Mutating a Minibinder Against an Archaeal PRC-Barrel Protein

The target is a PRC-barrel domain-containing protein from Archaea.

Target sequence: MVKYIAAEELVGKEVVTNDGFDLGKFLDAEINEVTGKLTAMIIDANADSEFVNKLDIKDGKLKINYNSVLAVNDFIVVDRKSL

Starting binder sequence: NNNGEETEEELAVKKGNIPKERMLKTIDNQINELEKAEKEADDEERELIEEVIQELKDLKKAVESLSEKTALIIYRFEFRRALKKIIKFPFANQ

Predicted complex (target, then binder):
């Protein structure tokens, strides 16, 4: 189910793909100031991850489209195919 | 847009200028959305939603009373801060 939470509560939560690749840790959310919509999350990228080395990393950070998020529980789970 | 051409307002937004009318409309839209969500929220969510609604109402008053330049500075900081308190994520159902 969809639930409201403060981004601050997610800081440091591990982010993984639905097929088990570790992407890193949640740092922040990006919001479009014009629309008020959540557009992306910013991840402190796990440089040790083989999968992460294939992604577009800037200054040690990954930017993941919000629509890629599948579930939040002990981990933030993202759709591998959206990456 | 019907013809793919950008309006004057859309071009200003692309350059990082947000007119006061747009700021106020976006704040109002968020308040309305949260007021609807409040009715369906559990106790924990409702407390969070109420806090953010009040912050947005306070921000609206500030934007209304300030010059466009000063309002934009306050809006960029306070609107983002408020909305980061109330992001929607799909939580696993227990």
């Amino acid at each position: 189910m969809v639930k409201y939470i403060a981004a601050e509560e997610l800081v440091g939560k591990e982010v993984v793909t639905n097929d088990g690749f570790d992407l890193g840790k949640f740092l922040d959310a990006e919001i479009n100031e014009v629309t008020g919509k959540l557009t992306a999350m910013i991840i402190d990228a796990n440089a040790d991850s083989e999968f992460v080395n294939k992604l577009d990393i800037k200054d040690g950070k990954l930017k993941i489209n919000y629509n890629s998020v599948l579930a939040v529980n002990d981990f933030i789970v993202v759709d591998r195919k959206s990456l | 847009n019907n013809n793919g051409e950008e309006t004057e307002e859309e071009l200003a937004v692309k350059k990082g200028n947000i007119p006061k009318e747009r700021m106020l409309k976006t704040i109002d839209n968020q308040i309305n959305e949260l007021e609807k969500a409040e009715k369906e929220a559990d106790d924990e969510e409702r407390e969070l939603i109420e806090e953010v609604i009040q912050e947005l109402k306070d921000l609206k008053k500030a934007v209304e009373s300030l010059s466009e330049k000063t309002a934009l500075i306050i809006y960029r900081f306070e609107f983002r801060r408020a909305l980061k308190k109330i992001i929607k994520f799909p939580f696993a159902n227990q």

All structures and binding outcomes here are computed predictions, not measurements.

1. Q: The starting binder is the first template. Its R22 and E44 graze target V34 and K3, respectively, while loop residue S67 makes no steady contact. Would R22W, E44K and S67P be a step backward for this binder?
A: Yes, predicted binding worsens. The mutant cannot be placed reliably on the target, so contacts offer no explanation. Proline may strain the loop.

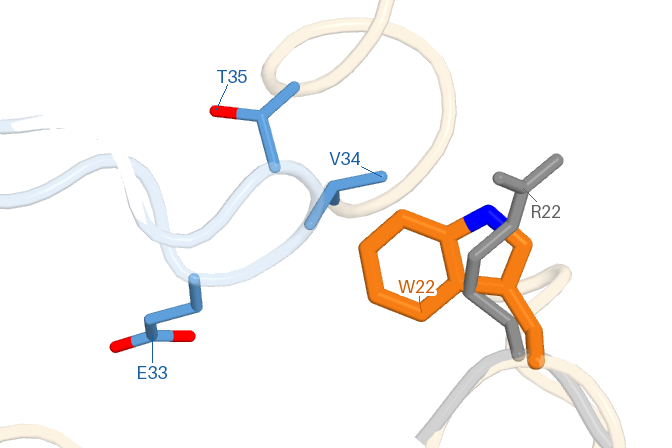
R22W overlaid on the template's pose, with the old side chain gray, the new one orange, and target E33, V34 and T35 blue. In every panel, a dashed line is a polar contact in that particular model; the text counts only contacts that most of the models share.

2. Q: Binder loop residue I86 rests on target Y4. In the binder's strand, F91 touches target K3, I5 and V72 and hydrogen-bonds to the M1 backbone. Do I86L and F91L make the association less stable?
A: Yes, the modelled association becomes less stable. No dependable pose emerges, though leucine may fill the aromatic ring's space poorly.

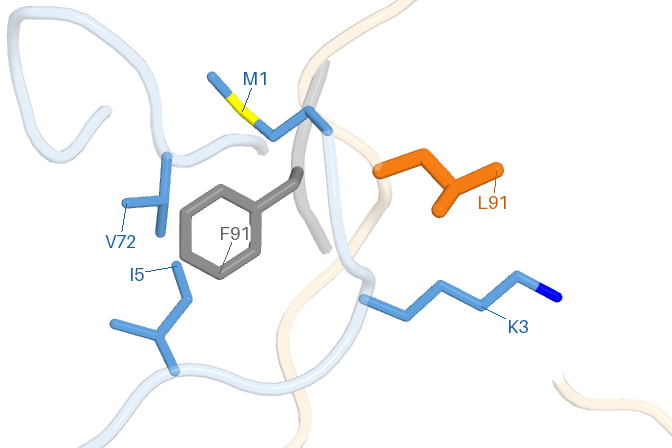
F91L beside target M1, K3, I5 and V72.

3. Q: Binder V13 touches target V34, and binder I86 touches target Y4. Strand residue K88 lies against target V2 and Y4, its backbone bonded to Y66. Will V13Q, I86A and K88P let the binder engage the target more strongly?
A: Yes, far more strongly in the prediction, and this mutant becomes the template. Q13 loses its contact, A86 keeps target Y4, and P88 meets target Y4 and L38 while retaining the Y66 bond. Proline may hold the strand in its binding shape, but its effect is not isolated.

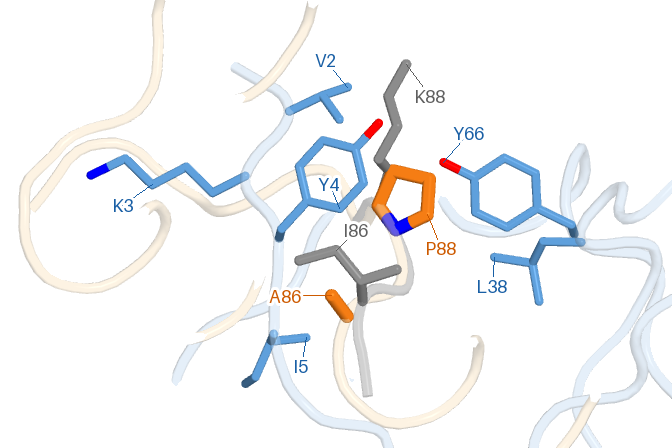
K88P and I86A with target V2, Y4, L38 and Y66.

4. Q: Binder R22 grazes target V34. R80, in helix 4, touches target I31 and E33 and bonds to the I31 backbone. Strand residue I87 contacts target I5 and A7. Say whether R22W, R80K and I87L raise binding.
A: They don't; predicted binding is flat. W22 has no steady partner, K80 keeps only target E33, and L87 shifts its side chain to target I31 and L38. Gains and losses may cancel.

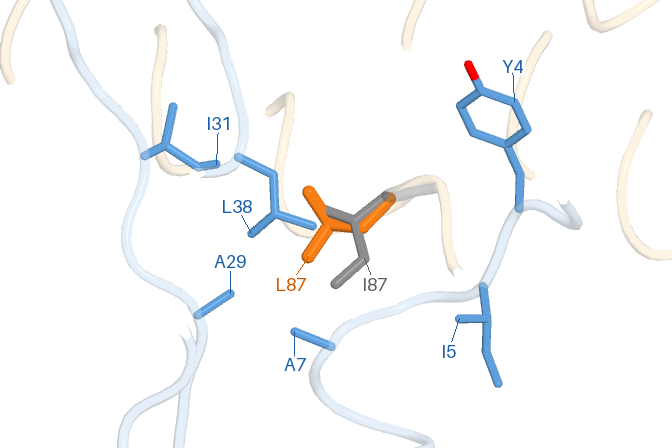
I87L among target I5, A7, I31 and L38.

5. Q: Binder loop residue D42 forms a salt bridge with target K3. From the binder's helices, L48 meets target I5, and F79 meets target E33 and G36. Would D42N, L48E and F79L be a step backward?
A: Yes, computed binding worsens. The salt bridge disappears, L79 keeps only target E33, and E48 sits near target E9. Trading a hydrophobic contact for charge repulsion plausibly contributes.

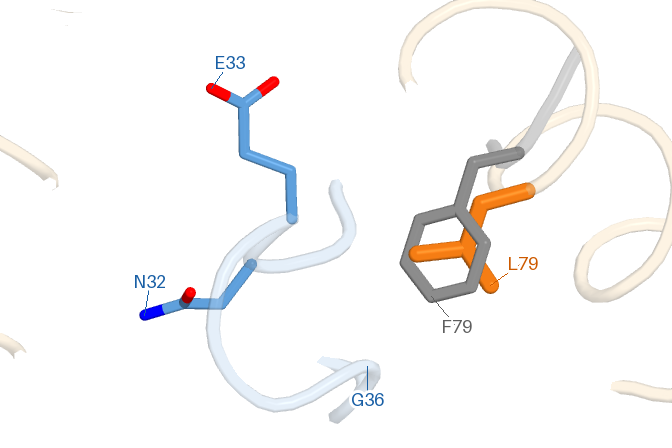
F79L near target N32, E33 and G36.

6. Q: Binder F89 nestles among target L10, L38, Y66, V69 and V72. Just past the strand, A92 bonds to the backbone of target V72 and touches N73. Do F89I and A92S make the association less stable?
A: No, predicted stability is about the same. I89 contacts target K3, I5 and V72, while binder P90 and S92 lose their backbone bonds to target V72. New packing elsewhere along the strand may compensate.

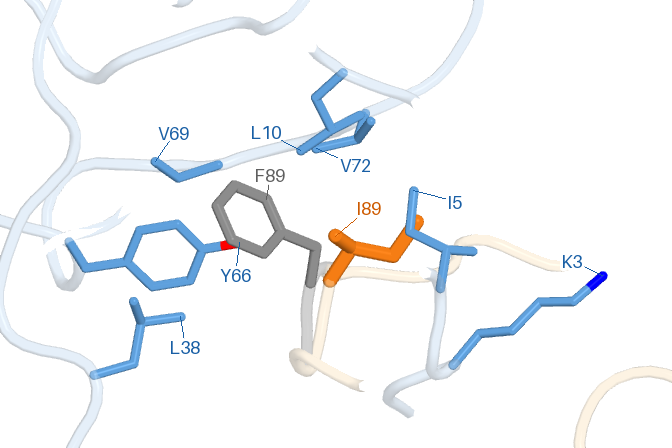
F89I with target K3, I5, L10, Y66 and V72.

7. Q: In binder helix 4, R76 pairs with the charge of target E33, and L83 touches target I31 and G36. Binder F89 occupies its hydrophobic pocket. Will R76Y, L83M and F89L let the binder engage more strongly?
A: No, it is expected to engage far less strongly. No reliable pose remains. Removing a salt bridge while reshaping two packing residues may be too disruptive.

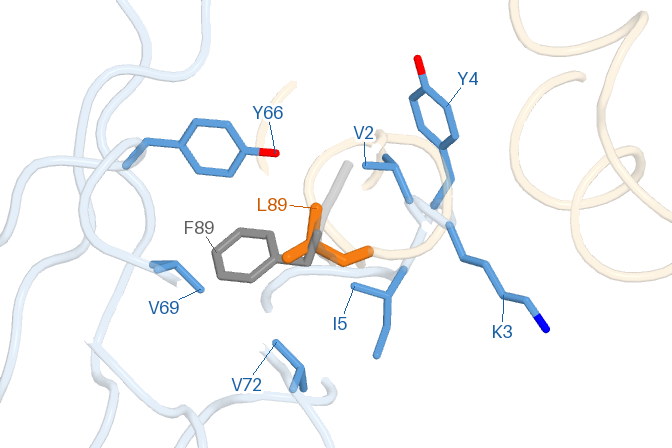
F89L overlaid on the template's pose, with target Y66, V69 and V72.

8. Q: Binder L34, in helix 2, leans on target Y4, and binder R80 reaches target I31 and E33. Say whether L34M and R80N raise binding.
A: They don't; modelled binding is flat. M34 preserves the packing on target Y4, while N80 only brushes the arginine's former partners. The arginine's hydrogen bond therefore seems dispensable.

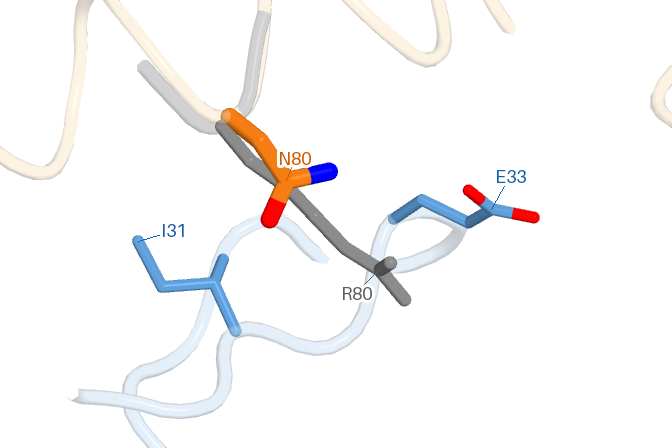
R80N beside target I31 and E33.

9. Q: Binder E45, in helix 3, touches target K3 and Y4 and bonds to the Y4 backbone. Binder R80 adjoins target I31 and E33, and binder F89 fills its pocket. Would E45K, R80D and F89D be a step backward?
A: Yes, predicted binding worsens sharply, and the pose is uncertain. Likely costs include burying a charge and placing like charges beside target K3 and E33.

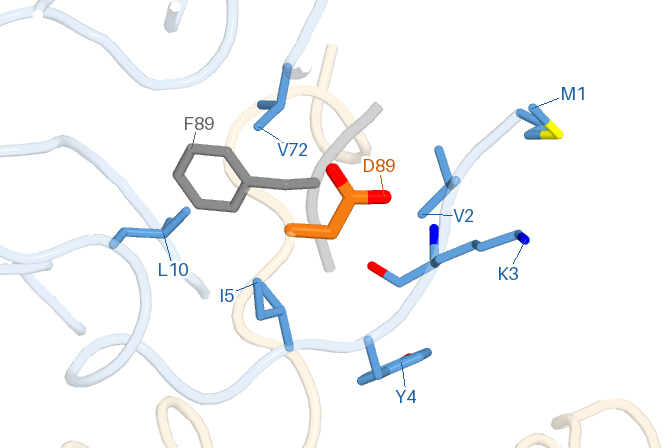
F89D overlaid on the template's pose, with target K3, I5, L10 and V72.

10. Q: Binder D42 pairs with target K3, binder A86 touches target Y4, and binder F91 covers target K3, I5 and V72. Do D42S, A86N and F91I make the association less stable?
A: Yes, the computed association becomes much less stable. Without a trustworthy pose the cause is unclear, although losing the aromatic ring may matter, as in mutant 2.

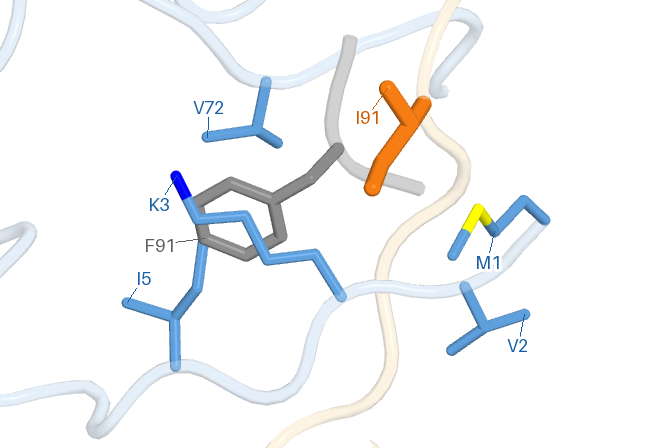
F91I near target M1, K3, I5 and V72.

11. Q: Binder R76 and R80 both meet target E33, while binder F91 lies across target K3, I5 and V72. Will R76K, R80K and F91N let the binder engage more strongly?
A: No, less strongly, by prediction. Both lysines form salt bridges with target E33, but N91 packs only against target K3, and binder A92 loses its backbone bond. A loosened strand end is the likelier cause.

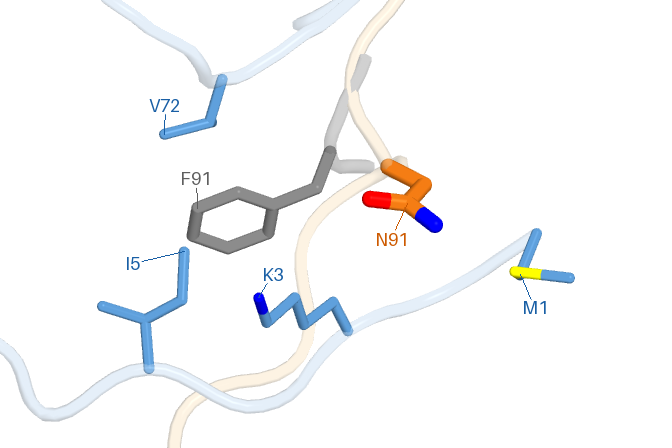
F91N with target M1, K3, I5 and V72.

12. Q: At the end of binder helix 4, L83 contacts target I31 and G36, and K85 skims target I5 and A6. Say whether L83T and K85Y raise binding.
A: They don't; they lower predicted binding. Y85 gains a backbone bond to target A6, but T83 no longer reaches target G36. Threonine may be too short and polar for this spot.

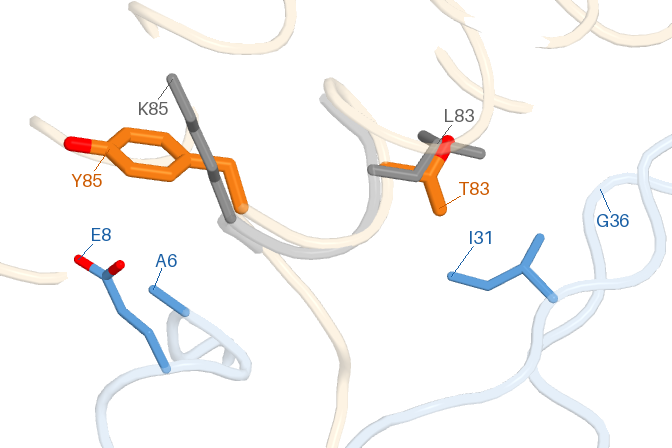
L83T and K85Y with target A6, E8, I31 and G36.

13. Q: Binder L48 touches target I5. Along the strand, I87 meets target I5 and A7, and P90 meets target V69, L70 and A71. Would L48I, I87L and P90I be a step backward?
A: No, the prediction is more like standing still. I48 merely grazes target Y4, and I90 keeps only its backbone bond. L87 reaches target A7, I31 and L38, perhaps offsetting those losses.

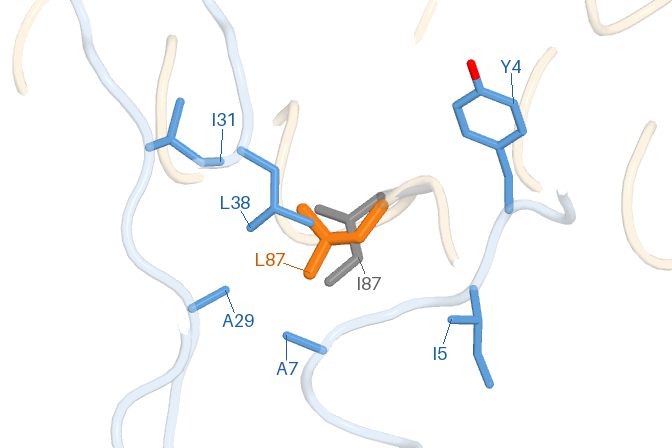
I87L beside target A7, A29, I31 and L38.

14. Q: Binder F79 rests on target E33 and G36, and binder I87 on target I5 and A7. Do F79L and I87L make the association less stable?
A: No, the modelled association becomes more stable, and both mutations join the template. L79 touches only target E33, while L87 contacts target A7, I31 and L38. Leucine may fit that hydrophobic patch better, with accompanying mutations masking the benefit in mutants 4 and 13. However, neither change is tested alone.

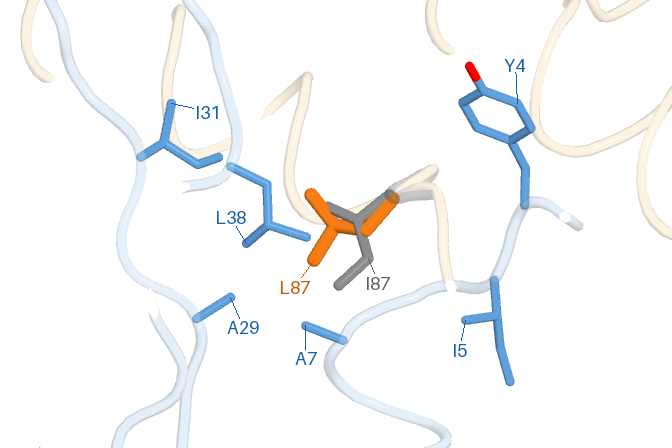
I87L with target I5, A7, I31 and L38.

15. Q: Binder L87 now sits against target A7, I31 and L38. In the binder's tail, A92 bonds to target V72 and N93 grazes target M1. Will L87F, A92T and N93P let the binder engage more strongly?
A: No, far less strongly in the prediction. F87 adds target A29, but T92 loses the backbone bond, P93 has no steady contact, and binder L83, F89 and F91 all lose some packing. The ring may crowd its neighbours, or the altered tail may pair poorly.

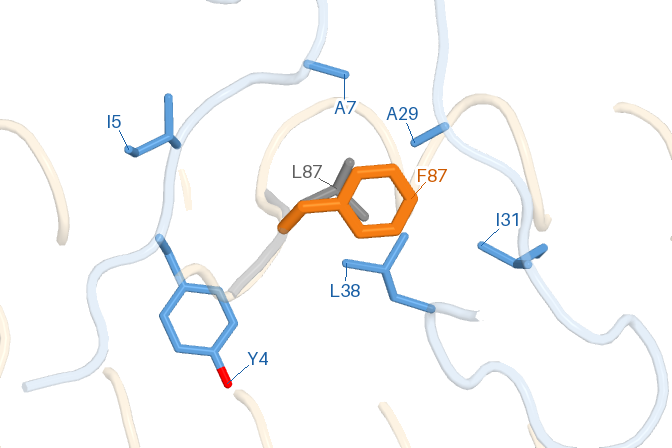
L87F among target A7, A29, I31 and L38.

16. Q: Binder A12 in helix 1 and E44 in helix 3 lack steady contacts, and R80 now only brushes target I31. Say whether A12Y, E44K and R80K raise binding.
A: They do raise predicted binding, and all three are kept. Y12 rests on target V34, while K44 and K80 form salt bridges with target E9 and E33, respectively. Together these probably outweigh the lost bridge between binder D42 and target K3.

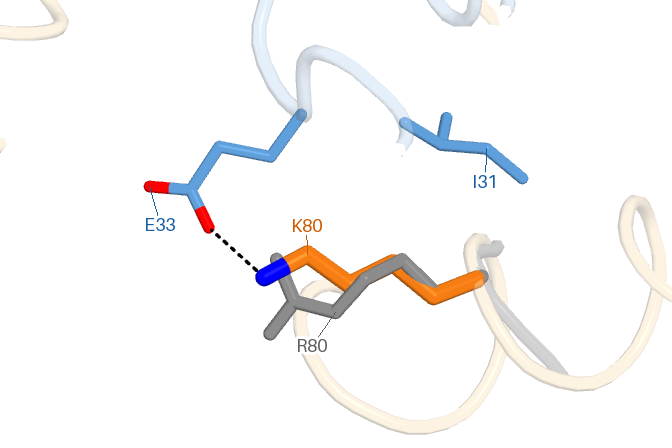
R80K near target I31 and E33.

Mutant 16 is the best design overall and is predicted to bind far better than the start, with a confidently modelled interface. It carries A12Y, V13Q, E44K, F79L, R80K, I86A, I87L and K88P.

Final binder sequence: NNNGEETEEELYQKKGNIPKERMLKTIDNQINELEKAEKEADDKERELIEEVIQELKDLKKAVESLSEKTALIIYRFELKRALKKALPFPFANQ

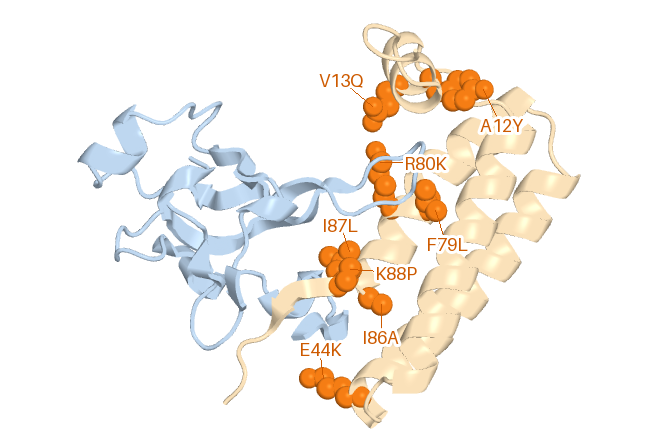
The final complex, with the target pale blue, the binder pale orange, and side chains that differ from the start as orange spheres.

For this target, the predictions favor a binder strand, around positions 87 to 92, whose backbone pairs with target M1, K3, I5 and V72. Because mutations come in groups, side-chain preferences are inferences: leucine at binder position 87, proline at 88 following alanine at 86, and phenylalanine at 89 and 91. Every mutant replacing F91 fares worse. At 89, isoleucine is tolerated, whereas the mutant containing leucine does badly.

On the binder's helices, the predictions favor leucine at 83 against target I31 and G36, nonpolar residues at 34 and 48 near target Y4 and I5, and tyrosine at 12 against target V34. Positive charges suit position 44, facing target E9, and positions 76 and 80, facing target E33, although 80 also tolerates asparagine.

The predictions disfavor acidic residues beside those target glutamates, small polar or charged side chains at binder positions 83, 89 and 91, and added bulk at 87 combined with a tail that loses its backbone pairing.